# Antibody variants against a YCII-related domain-containing protein

The target is a YCII-related domain-containing protein from Bdelloidea.

Target sequence: MWTSSIIRPIVAQSSFCLSRMASTTAIAPKLHILHYDYVENVVEKRKPYREAHLAFINKQVESGNVILGGAAGNPPSEAFLIFRNLSSKQIEEVAQRDPYVVHGIARKYSVKPYMAVVGDDLLKNDLIKI

Starting antibody Fv, numbered sequentially along each chain: VH: QVQLQESGPGLVKPSETLSLTCTVSGFSVKYYIVHWVRQAPGKGLEWLGVIEDPDESPYNTPFTSRLTISVDTSKNQFSLKLSSVTAADTAVYYCARLKRASFDHWGQGTLVTVSS VL: EIVLTQSPDFQSVTPKEKVTITCRASQSVNNNLHWYQQKPDQSPKLLIKHASTLHSGIPSRFSGSGSGTDFTLTINSLEAEDAATYYCQQNTYYPWTFGQGTKLEIK

Computed backbone of the complex, before any changes:
Amino acid sequence: MWTSSIIRPIVAQSSFCLSRMASTTAIAPKLHILHYDYVENVVEKRKPYREAHLAFINKQVESGNVILGGAAGNPPSEAFLIFRNLSSKQIEEVAQRDPYVVHGIARKYSVKPYMAVVGDDLLKNDLIKI
Amino acid sequence: QVQLQESGPGLVKPSETLSLTCTVSGFSVKYYIVHWVRQAPGKGLEWLGVIEDPDESPYNTPFTSRLTISVDTSKNQFSLKLSSVTAADTAVYYCARLKRASFDHWGQGTLVTVSS
Amino acid sequence: EIVLTQSPDFQSVTPKEKVTITCRASQSVNNNLHWYQQKPDQSPKLLIKHASTLHSGIPSRFSGSGSGTDFTLTINSLEAEDAATYYCQQNTYYPWTFGQGTKLEIK
Repeated sequence: MWTSSIIRPIVAQSSFCLSRMASTTAIAPKLHILHYDYVENVVEKRKPYREAHLAFINKQVESGNVILGGAAGNPPSEAFLIFRNLSSKQIEEVAQRDPYVVHGIARKYSVKPYMAVVGDDLLKNDLIKI
Repeated sequence: QVQLQESGPGLVKPSETLSLTCTVSGFSVKYYIVHWVRQAPGKGLEWLGVIEDPDESPYNTPFTSRLTISVDTSKNQFSLKLSSVTAADTAVYYCARLKRASFDHWGQGTLVTVSS
Repeated sequence: EIVLTQSPDFQSVTPKEKVTITCRASQSVNNNLHWYQQKPDQSPKLLIKHASTLHSGIPSRFSGSGSGTDFTLTINSLEAEDAATYYCQQNTYYPWTFGQGTKLEIK
């Protein structure tokens, strides 16, 4: 889902200025990144909750809210999820319902606006559509 | 193979409760969201609502006081109850699976007639 | 509540013609606009998702375009089997809404 539009002021060139918003500014999607900081020994500690967590995240994917997600580190120490369509406050509410947050698998989380700068094929094709 | 099937009584008396079940196969209700949509005879599609999490049940505005949608994960089923029905609730009722923000599979629909 | 207004309500069309159906939203729905086809006595069938993405198994004669408030479904060479009612649907804001439908008949 696409969450934002950016409208640029029109400089004093007639019809060219008016058409600019409709065609040239593919409106950059508003993205947010949700970051989890995992507990130590997460691979073992997550086992009772992992199915419920993956099911919960899959529902966010199928609702169109999460476009990319994964764990980082070997062994994993943190996770990152890229959201569209939701505000920071809404994403915090999602995180509060995540089995990993409820059961302390993620020690803490943060949500930040995320500006995608590179990734042409992903930006143009499926992950970020307007 | 993904399938959804609506079931329930075809006739309901006015003022009573309409009760329907959507039984799904080929996917788990743990991982997917199913919505309810209805269509009065000769009319367009009307979104009714969904249950997304146990505490999140967005319903269409006219139905907020009469509609209950629930899920039974052990039976792979969704249920719909609509109370205090009138003739205006006569419709074909569909359940539909949400995938990537669109309804990619629909049940066959079940006609419910509200009549004395 | 977002109102989706389709045009036309009804169109009688000749096979192989290009058909254009429009959907106008009362406020921006970004690209969260989807198109469904419903044949008589059948369930709706997904055609186009996210304004312009063709759903798997749908013939390439179908296409979608638009964003924000103005959307178009195009059938580039109509076939007899395309006689149906077409609905647009938005899911940016609750309650989710459908357009009133556009009925195509072959003549």

All structures and binding outcomes here are computed predictions, not laboratory measurements.

## The loops around target E51 to S63

Are heavy-chain K30L, I33S and K99H harmful or helpful? Very harmful, the prediction suggests. In the starting design, K30 forms a salt bridge with target E51, I33 rests against target K59, and K99 grazes target E62. The variant cannot be placed reliably. Losing a charge pair and a nonpolar contact could account for that, but the mutations cannot be judged separately.

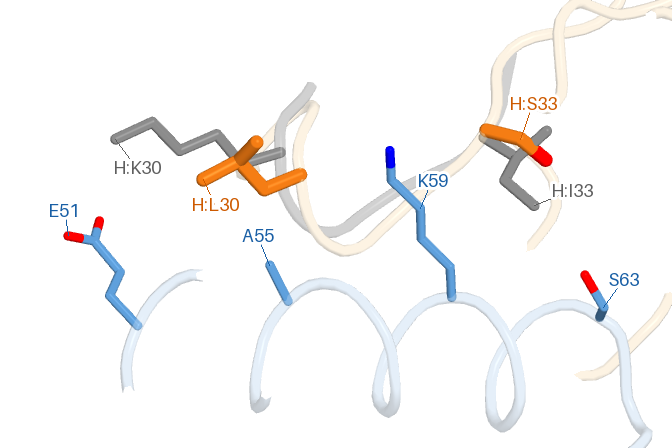
Heavy-chain K30L and I33S are overlaid on the earlier pose near target E51, A55, K59 and S63, with old side chains gray, new ones orange and target residues blue. In every panel, a dashed line is a polar contact in that particular model; some don't hold up in repeat predictions, and the text doesn't count them.

Were the binder to carry heavy-chain A101S and light-chain N30L, how would it fare? Likely far worse than the starting design, which remains the best design so far. Heavy-chain A101 makes a backbone-to-backbone hydrogen bond with target E62, while light-chain N30 has no consistent partner. No dependable pose emerges, perhaps because such close backbones leave little room for an added hydroxyl.

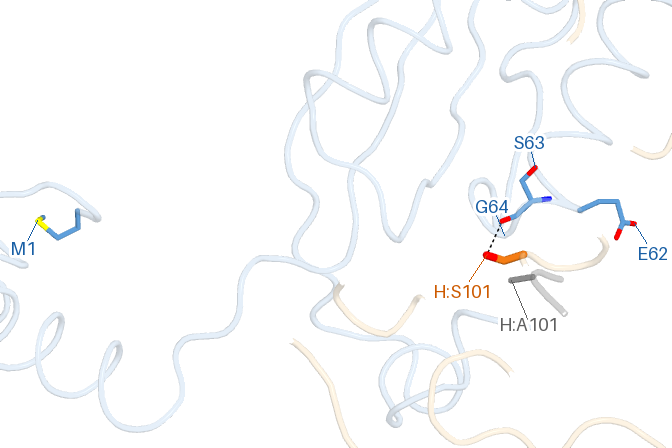
Heavy-chain A101S is shown with target E62, S63 and G64.

Will heavy-chain Y31H with light-chain N31F and N91Y let the binder engage the target more strongly? No, predicted binding is much weaker. Heavy-chain Y31 lies against target A55 and has a backbone hydrogen bond with target N58. Light-chain N31 hydrogen-bonds to target R84, which a phenylalanine side chain cannot do, and light-chain N91 has no regular contact. The variant's placement is too uncertain to show which change matters.

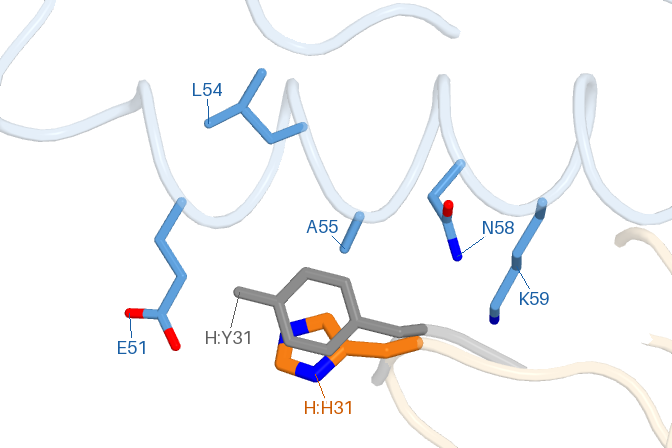
Heavy-chain Y31H appears beside target L54, A55 and N58.

For someone choosing what to order, does the heavy-chain E56Q and A101I design bind better or worse? Far worse; modelled binding drops sharply. Beforehand, E56 leans on target R97 and A101 bonds to the backbone of target E62. Afterward, no pose is trustworthy. Branched isoleucine may crowd that bond, and glutamine removes a negative charge beside the arginine.

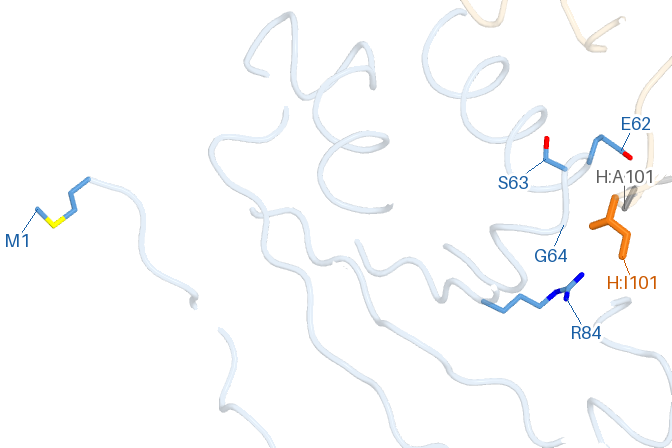
Heavy-chain A101I is drawn with target E62, S63, G64 and R84.

Do heavy-chain K30S and E52Y hurt or help? They are predicted to hurt badly, leaving the binder's position unresolved. Serine cannot reproduce the salt bridge to target E51, and tyrosine puts a large ring where heavy-chain E52 only brushes target K59. Either could be responsible.

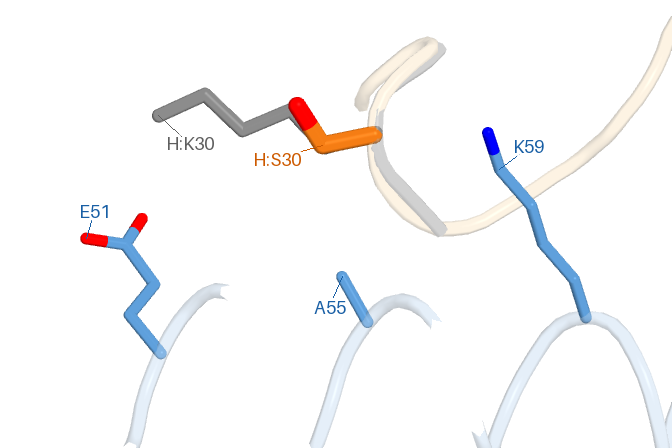
Heavy-chain K30S is overlaid on the earlier pose near target E51, A55 and K59.

How would a design with heavy-chain I33Q and L98T compare with the best design so far? It would likely be far worse. I33 sits against target K59, and L98 against target E62 and S63. Nonpolar side chains can cover the carbon stems of lysine and glutamate, so more polar replacements may fit poorly, though there is no reliable pose to confirm it.

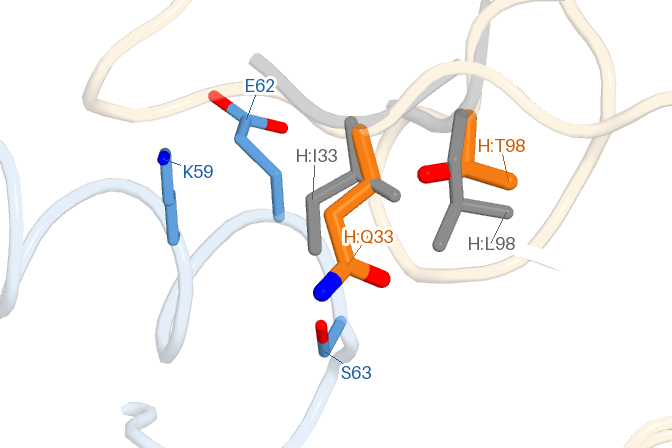
Heavy-chain I33Q and L98T are overlaid on the earlier pose beside target K59, E62 and S63.

Will heavy-chain K30V, Y31A and Y32R tighten binding? No, it is expected to be much weaker. The original residues meet target E51, A55, N58 and E62 along one helix, whereas the variant finds no clear seat. Removing a salt bridge and two aromatic rings together plausibly strips too much from this loop.

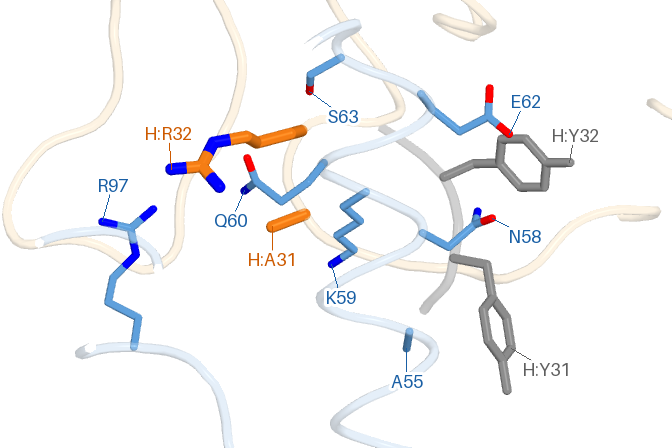
Heavy-chain Y31A and Y32R are overlaid on the earlier pose near target A55, N58, K59 and E62.

Is a design with heavy-chain E56P and A101K a better or worse binder to order? Far worse, by prediction, and its new contacts are uncertain. Proline restricts the backbone next to target R97, while lysine adds a long side chain where the binder closely approaches target E62. Crowding at heavy-chain 101 is again a possible cause.

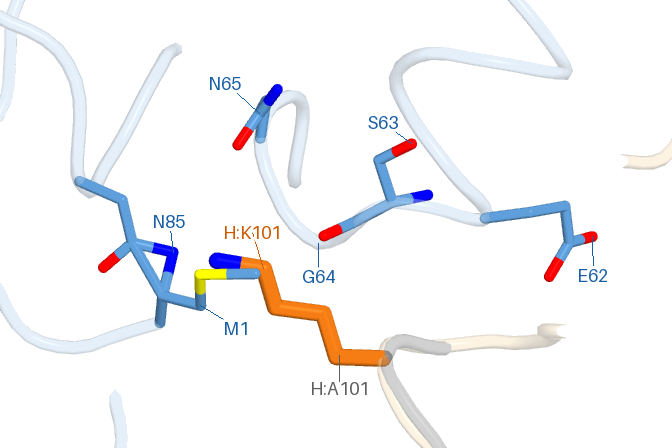
Heavy-chain A101K is overlaid on the earlier pose near target E62, S63, G64 and N85.

Are heavy-chain K99H and R100Y helpful or harmful? Apparently very harmful, with no convincing complex predicted. K99 hardly reaches target E62, but R100 rests on target V61 and makes backbone hydrogen bonds with target E62. The arginine has more to lose, making its replacement the likelier cause.

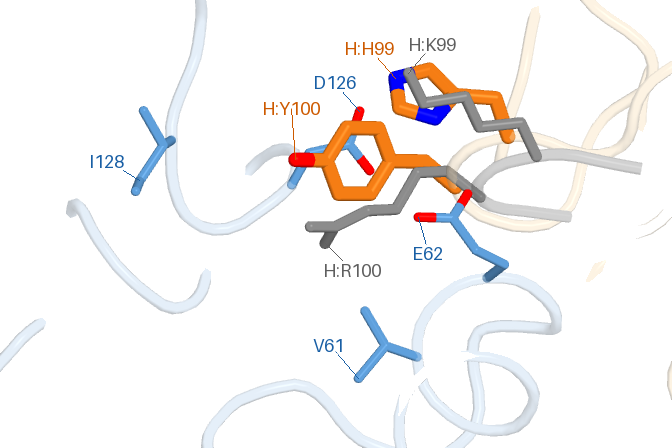
Heavy-chain R100Y and K99H are shown with target V61, E62, D126 and I128.

## The first loop of each chain and its neighbours

If the binder carried heavy-chain K30F and light-chain N32V, how would it do? Likely far worse than the best design so far. Phenylalanine offers no charge to pair with target E51, and valine removes an amide that lightly touches target N85. Both polar groups may matter, but the variant has no settled pose to inspect.

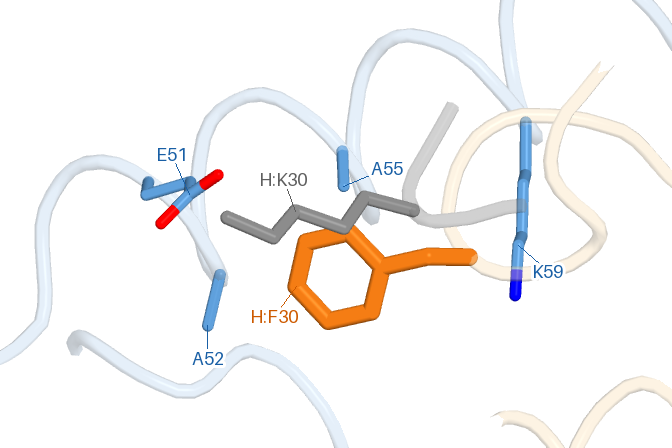
Heavy-chain K30F appears with target E51, A52, A55 and K59.

Can heavy-chain Y31L and L98I give a stronger hold on the target? No, the computed hold is far weaker and the placement doubtful. Leucine replaces the flat ring on target A55, and isoleucine moves a branch closer to the backbone beside target E62 and S63. Both are hydrophobic, which suggests that shape counts too.

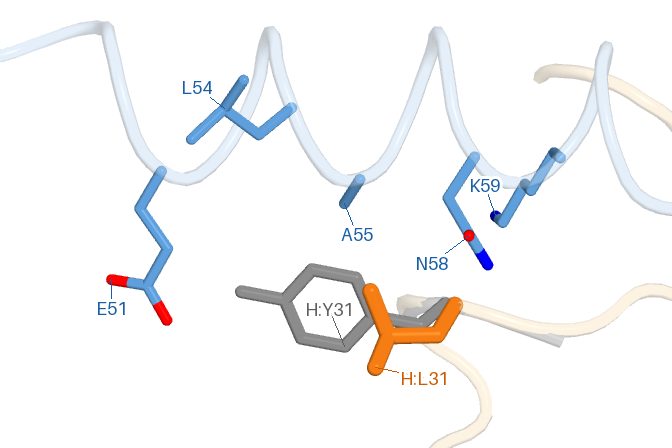
Heavy-chain Y31L is drawn beside target L54, A55 and N58.

Would ordering heavy-chain V29T with light-chain N30H give a better or worse binder? A far worse one is predicted, so the starting design still stands. Heavy-chain V29 only skims target K59, and light-chain N30 has no lasting contact. These sparse contacts do not explain why the variant lacks a credible pose.

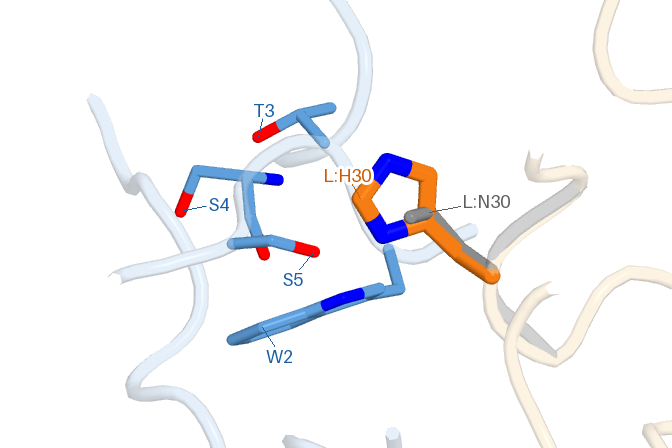
Light-chain N30H is overlaid on the earlier pose near target W2, T3, S4 and S5.

## The surfaces facing target E62, R84 and R97

Are heavy-chain E56F and A101G harmful or helpful? Helpful, the prediction suggests, and this becomes the best design so far. Heavy-chain F56 still lies against target R97, and G101 keeps the backbone bond with target E62. The pose shifts: heavy-chain E52 gains hydrogen bonds with target K59 and S63, and heavy-chain R100 gains one to the backbone of target K129. Glycine may permit a closer fit, and an aromatic face suits arginine's flat end, but neither mutation is tested alone.

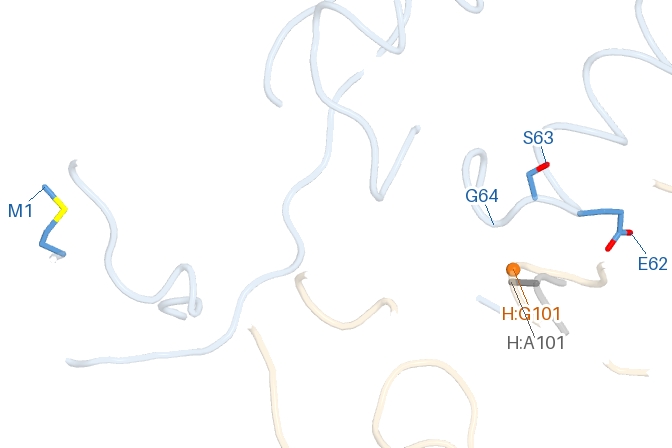
Heavy-chain A101G is shown with target E62, S63 and G64.

Were heavy-chain K99Y and light-chain H50Y added, how would the binder fare? Likely on par with the best design so far, and neither is kept. Heavy-chain Y99 presses on target E62, which the lysine only grazes. Light-chain Y50 retains the histidine's contact with target I130 and also reaches target R84. Heavy-chain R100 gains a salt bridge with target E62 but stops resting on target K129, and heavy-chain E52 loses its bond to target S63. The gains and losses may cancel.

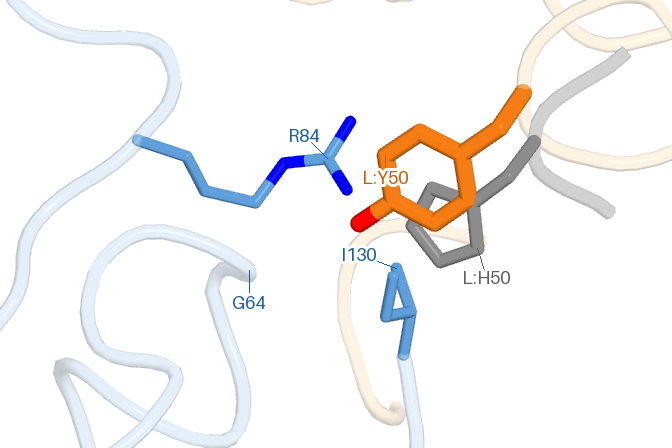
Light-chain H50Y appears with target G64, R84 and I130.

Will heavy-chain Y32S and D55G let the binder engage more strongly? Yes, predicted binding improves, and both carry forward. Y32 rests on target E62, whereas S32 merely brushes target K59; heavy-chain 55 stays at the fringe of target R97. Heavy-chain I33 now meets target E62 and S63, and heavy-chain K30 settles against target E51. However, heavy-chain E52 loses its bond to target S63, and heavy-chain R100 lets go of target K129. Removing the ring may give its neighbours better access to the helix.

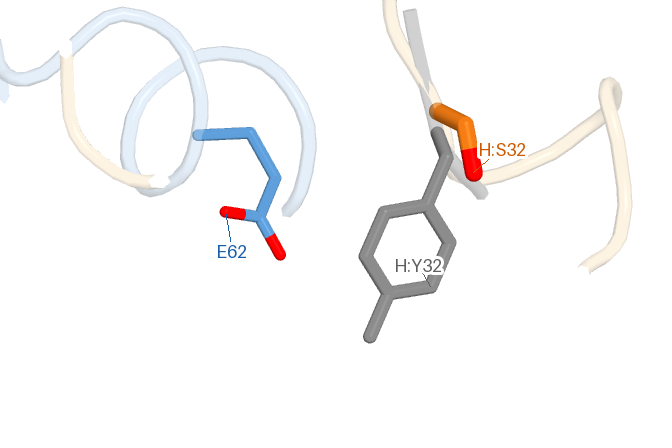
Heavy-chain Y32S is drawn beside target E62.

As a candidate to order, does a design adding heavy-chain P58A, L98A and K99H bind better or worse? Better; modelled binding improves, and all three are kept. Heavy-chain 58 has no steady contact either way. A98 gives up most of the leucine's contact with target E62 and S63, while H99 stays against target E62, exchanging the salt bridge that K99 now makes for a hydrogen bond.

Heavy-chain E52 gains hydrogen bonds to target Q60 and S63, and light-chain N91 gains one to the backbone of target S63, although heavy-chain K30 no longer rests on target E51. The smaller alanine may make room for this polar network. K99H also occurs in two designs predicted to be far worse, so its companions seem to matter.

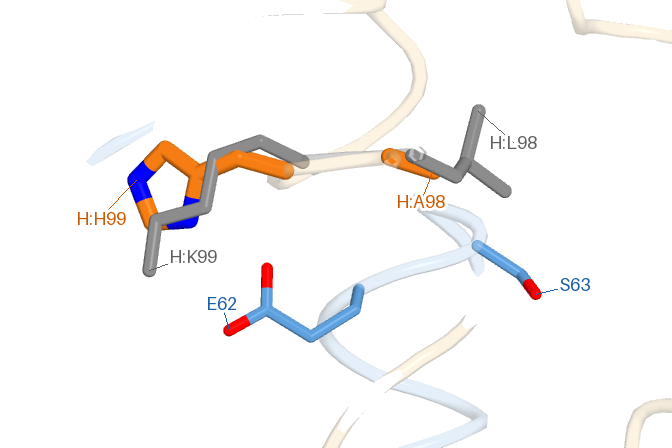
Heavy-chain K99H and L98A are shown with target E62 and S63.

Do heavy-chain Y31F and F56Y with light-chain N30F help or harm? They harm predicted binding and are not kept. Heavy-chain F31 preserves the tyrosine's contacts with target L54, A55 and N58, adding packing on the last, and heavy-chain Y56 stays on target R97. Light-chain N30 skims target K30 and R84, but its replacement lies on target A28 and P29. The pose shifts, and heavy-chain D53 loses its packing against target R97. The new light-chain contact may pull the binder out of place, though any of the three could contribute.

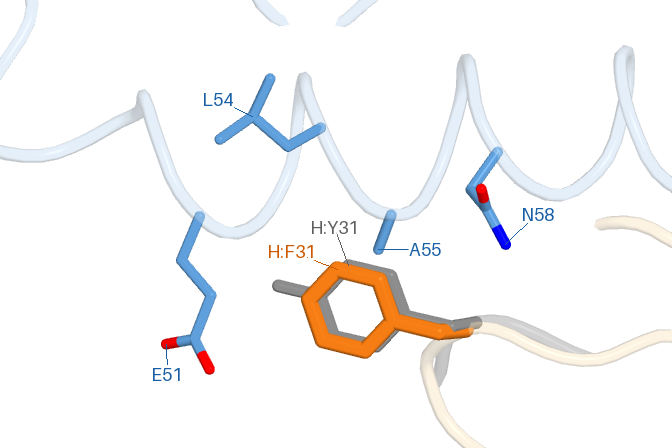
Heavy-chain Y31F appears with target E51, L54, A55 and N58.

## The whole interface

The best design overall carries heavy-chain Y32S, D55G, E56F, P58A, L98A, K99H and A101G, with the light chain unchanged. It is predicted to bind far better than the start, through a confidently modelled interface.

Final sequence: VH: QVQLQESGPGLVKPSETLSLTCTVSGFSVKYSIVHWVRQAPGKGLEWLGVIEDPGFSAYNTPFTSRLTISVDTSKNQFSLKLSSVTAADTAVYYCARAHRGSFDHWGQGTLVTVSS VL: EIVLTQSPDFQSVTPKEKVTITCRASQSVNNNLHWYQQKPDQSPKLLIKHASTLHSGIPSRFSGSGSGTDFTLTINSLEAEDAATYYCQQNTYYPWTFGQGTKLEIK

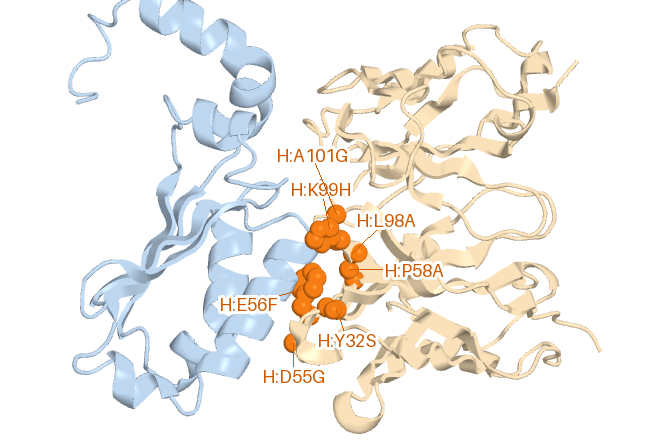
The whole final complex shows the target in pale blue and the binder in pale orange, with side chains that differ from the start as orange spheres.

What does this target want from a binder? The predictions favor a close, hydrogen-bonded fit around target K59 to S63. Heavy-chain R100 and G101 bond to the backbone of target E62, supported by polar heavy-chain H99 and E52 and light-chain N91. Nonpolar heavy-chain I33 covers target K59, and light-chain W96 covers target S63. Small residues at heavy-chain 32, 98 and 101 accompany the improvements, always alongside other mutations.

Farther out, the predictions favor heavy-chain Y31 against target L54 and A55, acidic heavy-chain D53 and aromatic heavy-chain F56 at target R97, and the amides of light-chain N31 and N32 at target R84 and N85. They also favor keeping heavy-chain K30, although it ends up on target A55, so its original salt bridge may not be the reason.

The predictions argue against anything larger than alanine at heavy-chain 101, and against replacing heavy-chain K30, Y31, I33 or R100 or light-chain N30, with the caution that each warning comes from mutations made in combination.